# Replacements in an antibody Fv designed against a DUF1905 protein

## The starting design

The starting design was a 230-residue antibody Fv directed at a DUF1905 domain-containing protein from Propionibacteriales. All structures and binding outcomes described here were predicted by computation, and none was measured.

Target sequence: MEDFSFTAELWQWEAQTTSSWFFVSLPADLADDLRMEAGPPRGFGSIRVEVVIGSSVWKTSVFPSDGTFVLPVKKPVRVKEGIDPGDTVEVSVRPIDD

Starting design: VH: QVQLVESGGGLVQPGRSLRLSCAASGFTETYLFEHWVRQVPGKGLEWVSGIRTYRDKIVYADFVKGRFTIARDNAKNSLFLQMNSLRAEDTALYYCAKFFWNDDSTDIDEYVWGQGTTVTVSS VL: AIQMTQSPSSLSASVGDRVTITCRTSQTVGGNLNWYQQKPGKAPKLLIYDASTLASGVPSRFSGSGYGTDFTLTISSLQPEDFATYFCQQVSNSDYAFGQGTKVEIK

Predicted structure:
Amino acid sequence: MEDFSFTAELWQWEAQTTSSWFFVSLPADLADDLRMEAGPPRGFGSIRVEVVIGSSVWKTSVFPSDGTFVLPVKKPVRVKEGIDPGDTVEVSVRPIDD
Amino acid sequence: QVQLVESGGGLVQPGRSLRLSCAASGFTETYLFEHWVRQVPGKGLEWVSGIRTYRDKIVYADFVKGRFTIARDNAKNSLFLQMNSLRAEDTALYYCAKFFWNDDSTDIDEYVWGQGTTVTVSS
Amino acid sequence: AIQMTQSPSSLSASVGDRVTITCRTSQTVGGNLNWYQQKPGKAPKLLIYDASTLASGVPSRFSGSGYGTDFTLTISSLQPEDFATYFCQQVSNSDYAFGQGTKVEIK
């Protein structure tokens, strides 16, 4: 499986819910490449990935949004890497199908 | 600890309507996907409908399309299933299930299930 | 819709036995298959997601394998608390179909 590296801004979705999500968005051209590399899509079109941000490595899914994918970034990763909404983040994703 | 509680089940005649509700007992929960799943007693599970909380993408099983409507009340973080034109084959225990996303934890995310509410469609 | 077939529909086994349950799909779901455990009067509990990944807090005696159309849930050494019905679920297509279940009874 090929690794896809990019930089993106961390952003926060503040919906009407009591909770918030924090995402990076994949560049649209990488979204097309990721779609071609990945196996059959999950429900709602999600793709399983291994993610690297700084020293953090974990498995999660990316979800279709606005013609690309969004990657949720959990608080332990944000705290460990010292990143907040508005920061530019270097991200590497690799599709997995374990 | 999060608990999901379904309500709104009951005994109704064919062709009638019911509205199911699912409420969470916690305060700071985030749910990325929310679903209704049904089970005839002693039989298998059957997915009914789902909603992606982010951007409200909605999907229905073919056997309920046009009859059931899934919706959320985002202010109350509540999930609903409006069931119209009920048929005898809709008789089941209806569960809600939500994909719990714990922002504070590195643990793998998982679905939380309610205990179900019974719908009986009979003359 | 994707048809899901589990085998066997029921089985009896002794504590310590190795138990194998299979799930077959009518078309490929890749690795997008979950396994659930359901005890009488309780809601289903996720055991395995993405075919082979254990859910949080699930004992290591449970394992999953498979890709495409043929999947297996294995309990390496059956325990008394493993008496339950087990369901596979495909999450590749938006219909999220479930298998009909496999009832495991302890002798």

Numbering is sequential along each chain, without an antibody numbering scheme. Binder residues carry the prefix VH or VL, and unprefixed residues belong to the target.

CDR-H1 and CDR-H2 lay against a largely aromatic surface that included W13, W21, F23, F44 and F63. CDR-H3 placed VH W101 against W21, P72 and K74, and presented aspartates to K74, K75 and R78. The light chain met the target loop running from P40 to F44. Each mutant was made from, and compared with, the working design, meaning the best design up to that point.

## VH D103→N and VH D107→S

When VH D103→N and VH D107→S were made in CDR-H3, the Fv was predicted to bind worse. VH D103 had hydrogen-bonded to the K75 backbone and formed a salt bridge with R78, whereas VH D107 had no consistent partner. The mutant could not be placed reliably on the target, so loss of the charge facing R78 was only a possible cause.

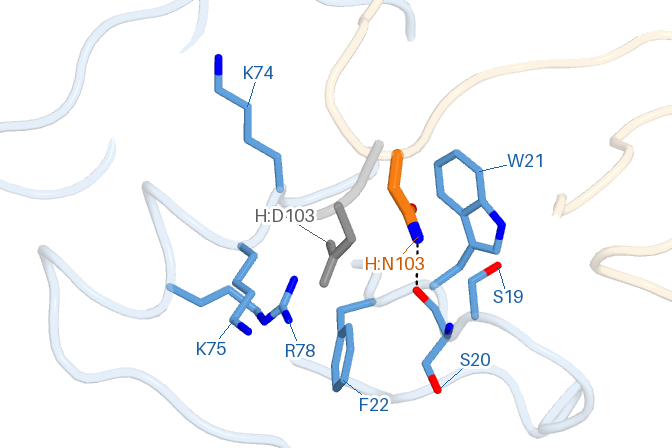
VH D103→N near W21, K74, K75 and R78, with the old side chain in gray, the new one in orange and target residues in blue. Here and below, any dashes link polar atoms that lie close in one sampled model; some don't hold up in repeat predictions, and the text doesn't count them.

## VH Y31→R and VH T53→S

Once VH Y31→R (CDR-H1) and VH T53→S (CDR-H2) were introduced, the Fv became a weaker predicted binder. Both original residues had only grazed W21, and VH T53 also W13. These slight contacts did not explain the decline, and the mutant's placement was uncertain.

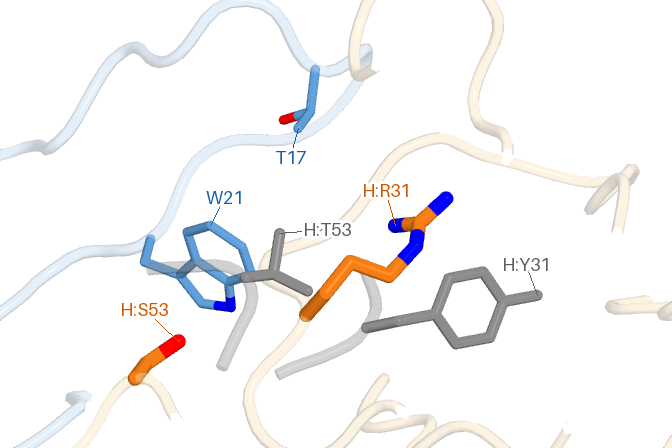
VH Y31→R and VH T53→S near T17 and W21, with the mutant superposed on the earlier pose.

## VH R52→I and VH T106→G

With VH R52→I (CDR-H2) and VH T106→G (CDR-H3) in place, the Fv was expected to bind better, and it became the working design. The isoleucine kept the contact with F44 but gave up the arginine's hydrogen bond to the P64 backbone. VH position 106 went from brushing P76 to brushing T60 and K74.

The Fv settled differently, bringing VH Y54 onto F63 and VH R55 onto P64, while VH T30 left S19 and VH Y54 left W11. A shorter side chain or a more flexible loop may have allowed this seating, but the replacements were not tested separately.

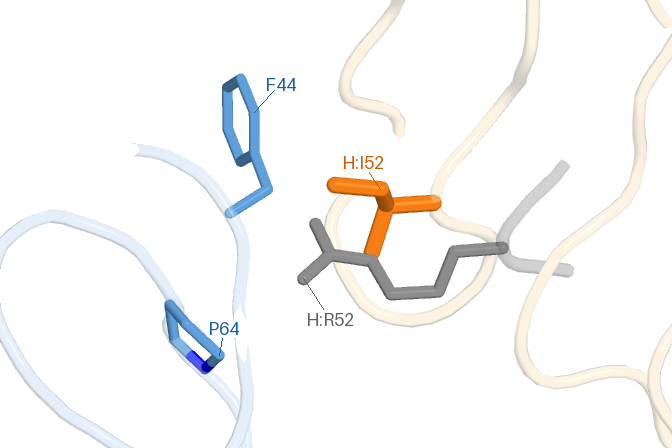
VH R52→I beside F44 and P64.

## VH L32→R and VH D104→L

The predicted affinity conferred by VH L32→R (CDR-H1) and VH D104→L (CDR-H3) trailed far behind that of the working design. VH L32 had rested against W21 and F63, while VH D104 only skimmed K75 and P76. No dependable pose emerged. Forcing a charge against the aromatic patch was a plausible, though unisolated, cause.

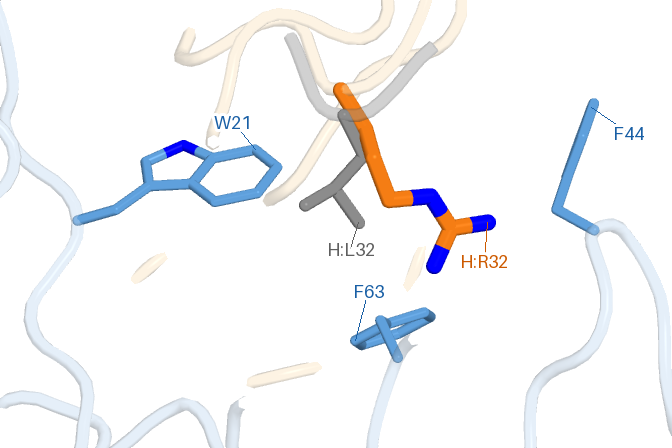
VH L32→R with W21, F44 and F63.

## VH D103→E

VH D103→E left predicted affinity diminished versus the working design. The aspartate had combined a main-chain hydrogen bond to K75 with a salt bridge to R78. Glutamate made neither and lay against K74 in an altered pose. New contacts, including VH F99 with F44 and VH W101 with F63, did not compensate. Because charge was conserved, side-chain length appeared to matter here.

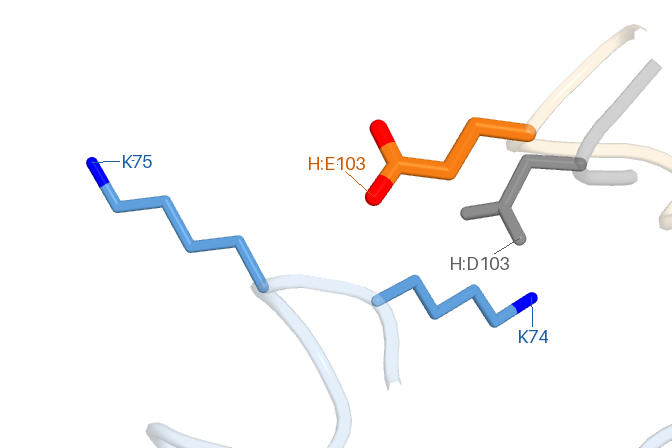
VH D103→E near K74 and K75, with the earlier binder superposed on the new pose.

## VH I52→E and VH S105→T

The mutant carrying VH I52→E (CDR-H2) and VH S105→T (CDR-H3) showed improved predicted binding and was carried forward. The glutamate lost the isoleucine's contact with F44 and found no stable partner, and the threonine, like the serine, only brushed K74. The benefit may have been indirect: VH F99 reached F44, and VL N32 and VL D50 gained hydrogen bonds to the backbones of R42 and G43, respectively.

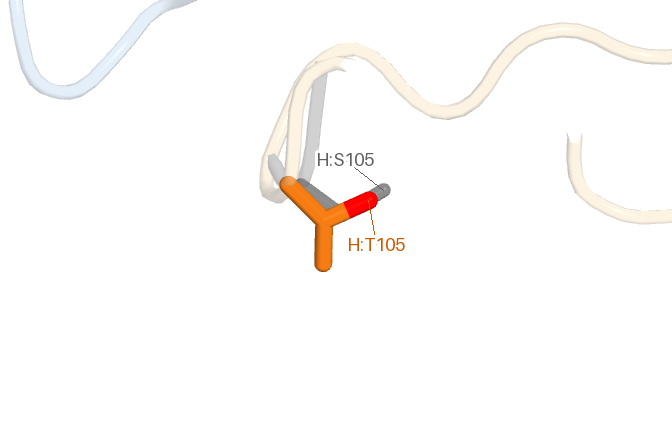
VH S105→T, with no target residue near enough to be drawn.

## VH R55→G and VL N32→L

When VH R55→G (CDR-H2) and VL N32→L (CDR-L1) were made, the Fv was predicted to bind far worse. VH R55 had lain along P64 and S65 and hydrogen-bonded to the P64 backbone. VL N32 had hydrogen-bonded to the backbone from P41 to F44. The mutant's pose was unresolved, but neither glycine nor leucine can make side-chain hydrogen bonds, so both attachments were probably weakened.

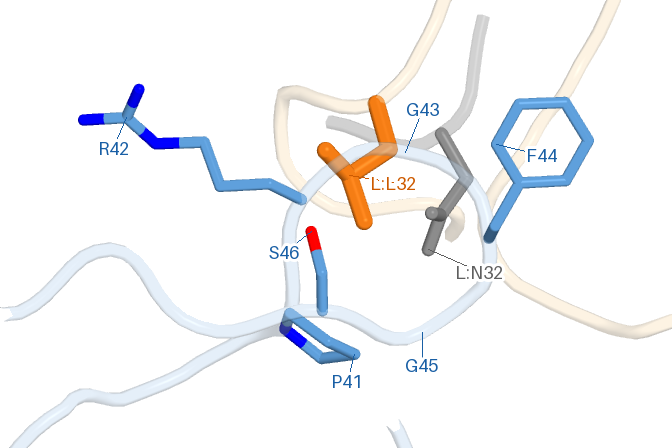
VL N32→L beside target residues P41 to S46, with the mutant superposed on the earlier pose.

## VH L32→M and VH F99→W

Once VH L32→M (CDR-H1) and VH F99→W (CDR-H3) were introduced, the Fv became a tighter predicted binder and the new working design. The partners were unchanged: W21 and F63 for the methionine, F44 for the tryptophan. VH I108 additionally reached F63, while VH T28 left T18 and VL D50 ceased to rest on R42. A flexible nonpolar chain and a larger ring may together have fitted the aromatic surface more closely.

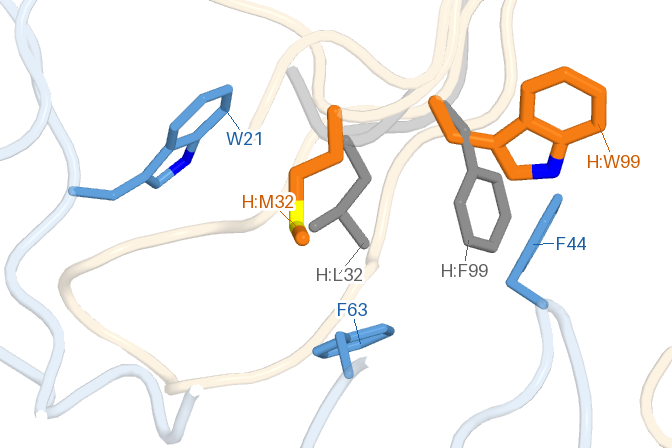
VH L32→M and VH F99→W with W21, F44 and F63.

## VH T28→S and VH D103→S

With VH T28→S (CDR-H1) and VH D103→S (CDR-H3) in place, the Fv was expected to bind far worse. VH position 28 remained marginal, near T17. VH S103 lay against W21 and P72, without the aspartate's bonds to K75 and R78, and VH W101 moved from P72 to S61 and F63. Loss of the aspartate was the likelier cause, consistent with the earlier replacements there.

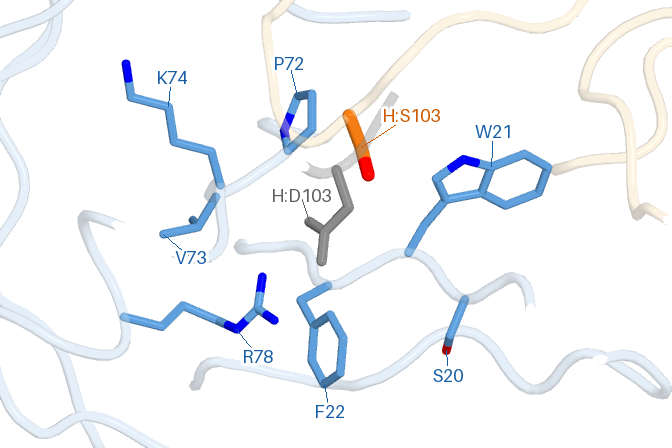
VH D103→S with W21, P72, K74 and R78.

## VH T28→H and VH W101→V

The computed affinity conferred by VH T28→H (CDR-H1) and VH W101→V (CDR-H3) fell far below that of the working design. The histidine made fuller contact with T17, but the valine met only F63, where tryptophan had spanned W21, P72 and K74. VH T53 also lost W21, and VH I108 lost F63. Valine was probably too small to cover this surface, although it was not tested alone.

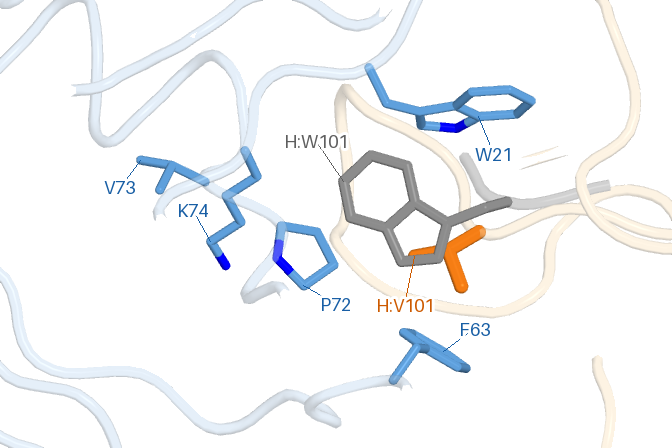
VH W101→V with W21, F63, P72 and K74.

## VH F33→L and VH D104→V

VH F33→L (CDR-H1) with VH D104→V (CDR-H3) left modelled affinity diminished. The phenylalanine had bridged F44 and F63, whereas leucine reached only F44. VH position 104 stayed peripheral. Hydrogen bonds from the VH Y54 backbone to W13 and from the VL V91 backbone to F44 also disappeared, suggesting that the ring might help seat the wider interface.

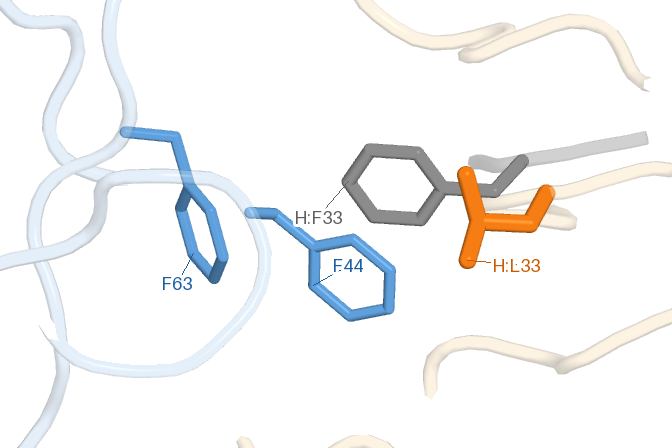
VH F33→L with F44 and F63.

## VH Y54→F

The VH Y54→F mutant showed greatly reduced predicted binding. This CDR-H2 replacement removed only a hydroxyl group. The ring still lay among W13, W21, F63 and V70, but it lost contact with F23 and P64, along with the hydrogen bonds to W13 and the P64 backbone. In CDR-H3, the hydrogen bond from VH G106 to T60 and the salt bridge from VH D107 to R48 were also lost. The hydroxyl therefore seemed to fix the ring in a position on which other contacts depended.

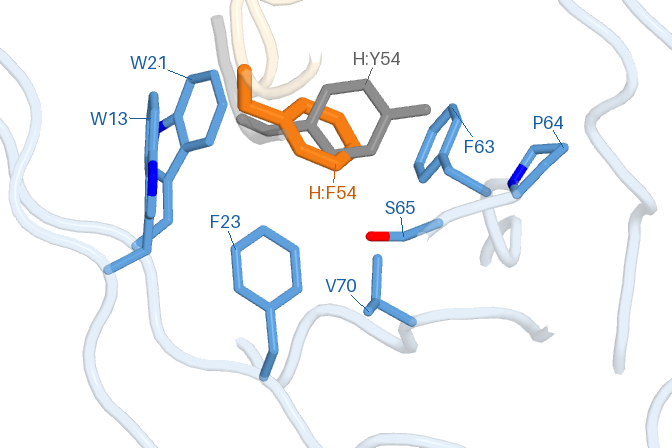
VH Y54→F among W13, W21, F23, F63, P64 and V70.

## VH F33→T and VL N32→D

When VH F33→T (CDR-H1) and VL N32→D (CDR-L1) were made, the Fv was predicted to bind worse. Threonine retained F44 but not F63. The aspartate stayed against R42 and G43 and kept the hydrogen bond to G43, but lost those to the P41 and R42 backbones, perhaps because a carboxylate lacks the amide's donor group. Either replacement could have accounted for the decline.

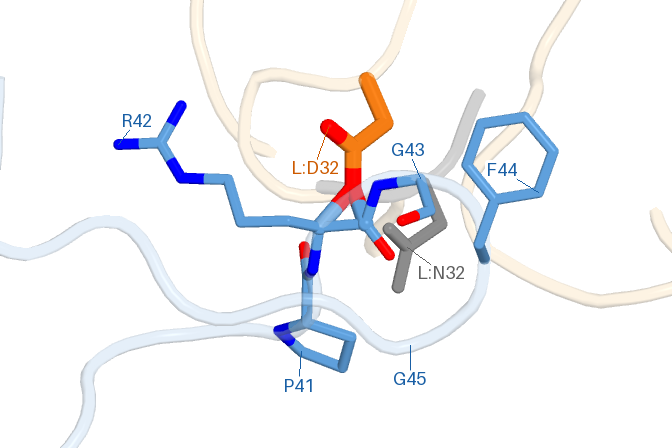
VL N32→D beside target residues P41 to G45.

## VH F33→R and VL D50→Y

Once VH F33→R (CDR-H1) and VL D50→Y (CDR-L2) were introduced, the Fv became a weaker predicted binder. The arginine lost F44 and only skimmed S46 and F63. The tyrosine exchanged a hydrogen bond to the G43 backbone for one to S61 and leaned on R48. The Fv moved, drawing VH T53 away from W13 and W21 and costing VH D103 a hydrogen bond to K75. These losses apparently outweighed the new contacts.

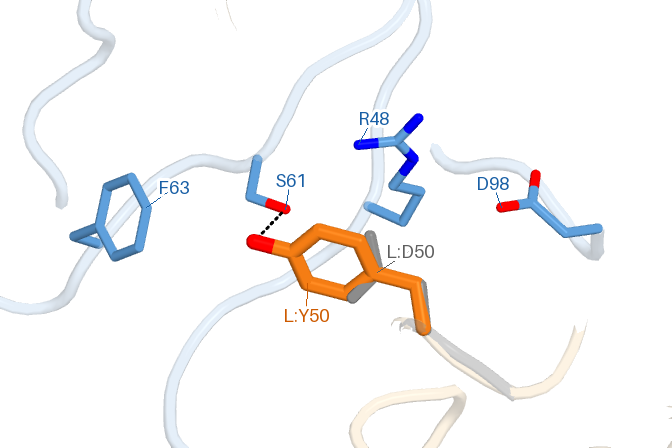
VL D50→Y with R48, S61, F63 and D98, with the earlier binder superposed on the new pose.

## VH F33→H and VH W99→D

With VH F33→H (CDR-H1) and VH W99→D (CDR-H3) in place, the Fv was expected to bind worse. Histidine reached F44 but not F63, and the aspartate made no lasting contact where tryptophan had met F44. VH E52 and VH V59 came against F44, but VH T53 left W13 and W21. The more polar pair was probably a poorer match for the target's phenylalanines.

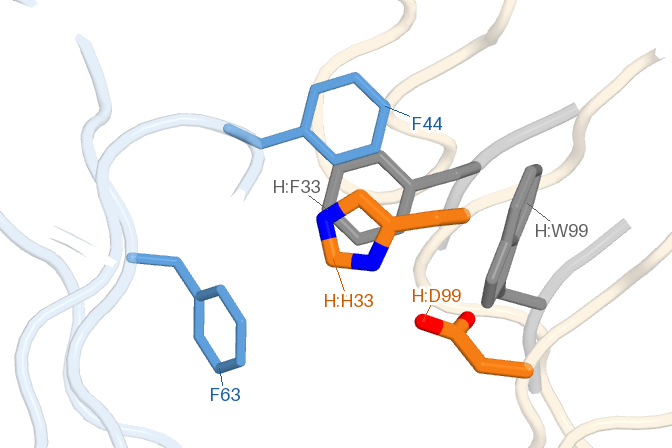
VH F33→H and VH W99→D with F44 and F63.

## VH T53→F and VL N32→Y

The predicted affinity conferred by VH T53→F (CDR-H2) and VL N32→Y (CDR-L1) trailed that of the working design by a wide margin. Threonine had fitted against W13 and W21, whereas phenylalanine merely grazed W21. The tyrosine kept contact with R42 but none of the asparagine's hydrogen bonds to the loop backbone. The Fv was displaced, losing bonds to W13, T60 and R48, which suggested that one or both rings were too bulky.

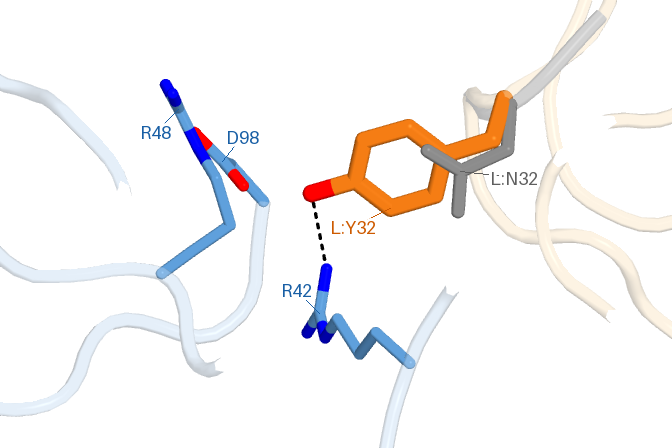
VL N32→Y with R42, R48 and D98, with the earlier binder superposed on the new pose.

## VL S92→Y

VL S92→Y, in CDR-L3, improved predicted affinity over the working design and was retained. The serine had no consistent partner at this stage, and the tyrosine made only glancing contact with P40, P41 and R42. VH I108 also gained contact with F44. The ring may have helped settle the target loop, although its own contacts were too slight to explain the gain fully.

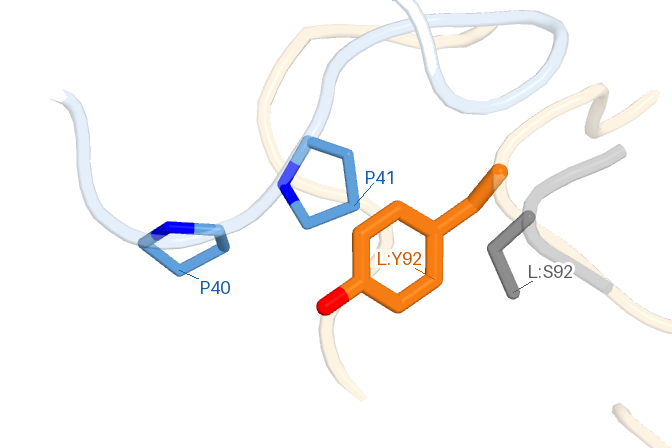
VL S92→Y beside P40 and P41.

## The final design

The last mutant was the best overall, with a confidently modelled interface and far better predicted binding than the starting design. It carried VH L32→M, VH R52→E (by way of isoleucine), VH F99→W, VH S105→T, VH T106→G and VL S92→Y.

Final design: VH: QVQLVESGGGLVQPGRSLRLSCAASGFTETYMFEHWVRQVPGKGLEWVSGIETYRDKIVYADFVKGRFTIARDNAKNSLFLQMNSLRAEDTALYYCAKWFWNDDTGDIDEYVWGQGTTVTVSS VL: AIQMTQSPSSLSASVGDRVTITCRTSQTVGGNLNWYQQKPGKAPKLLIYDASTLASGVPSRFSGSGYGTDFTLTISSLQPEDFATYFCQQVYNSDYAFGQGTKVEIK

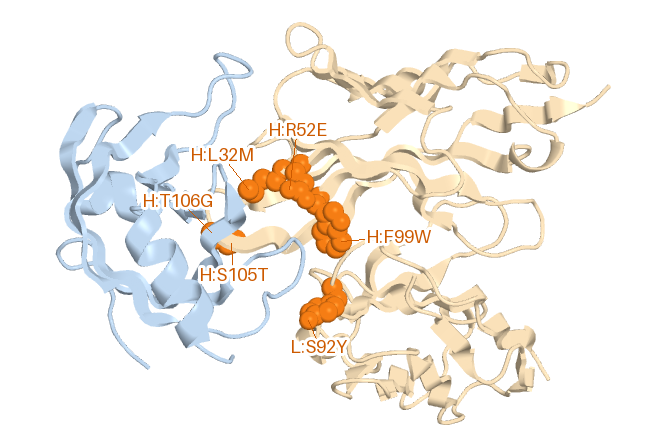
The final complex, with the target in pale blue, the binder in pale orange and side chains that differ from the start as orange spheres.

## What the target wanted from a binder

The predictions favored broad nonpolar coverage of W21, F44 and F63, supplied by flexible VH M32, aliphatic VH I108 and the rings of VH F33, VH W99 and VH W101. They also favored precise polar groups around that core: the hydroxyl of VH Y54 at the P64 backbone, the short carboxylate of VH D103 at K75 and R78, and the amide of VL N32 along the loop around G43. Compact VH T53 against W13 and W21, VH R55 at P64, VH G106 at T60 and VH D107 opposite R48 completed the interface. Tyrosine was preferred to serine at VL position 92, and VH position 52 needed no direct contact.

The predictions argued against charge at VH positions 32, 33 and 99, smaller side chains at VH positions 33 and 101, and bulky rings at VH position 53 and VL position 32, although these inferences rested on paired replacements. The clearest warnings came from VH Y54→F and VH D103→E, each tested alone: even a conservative replacement at a polar anchor lowered predicted binding.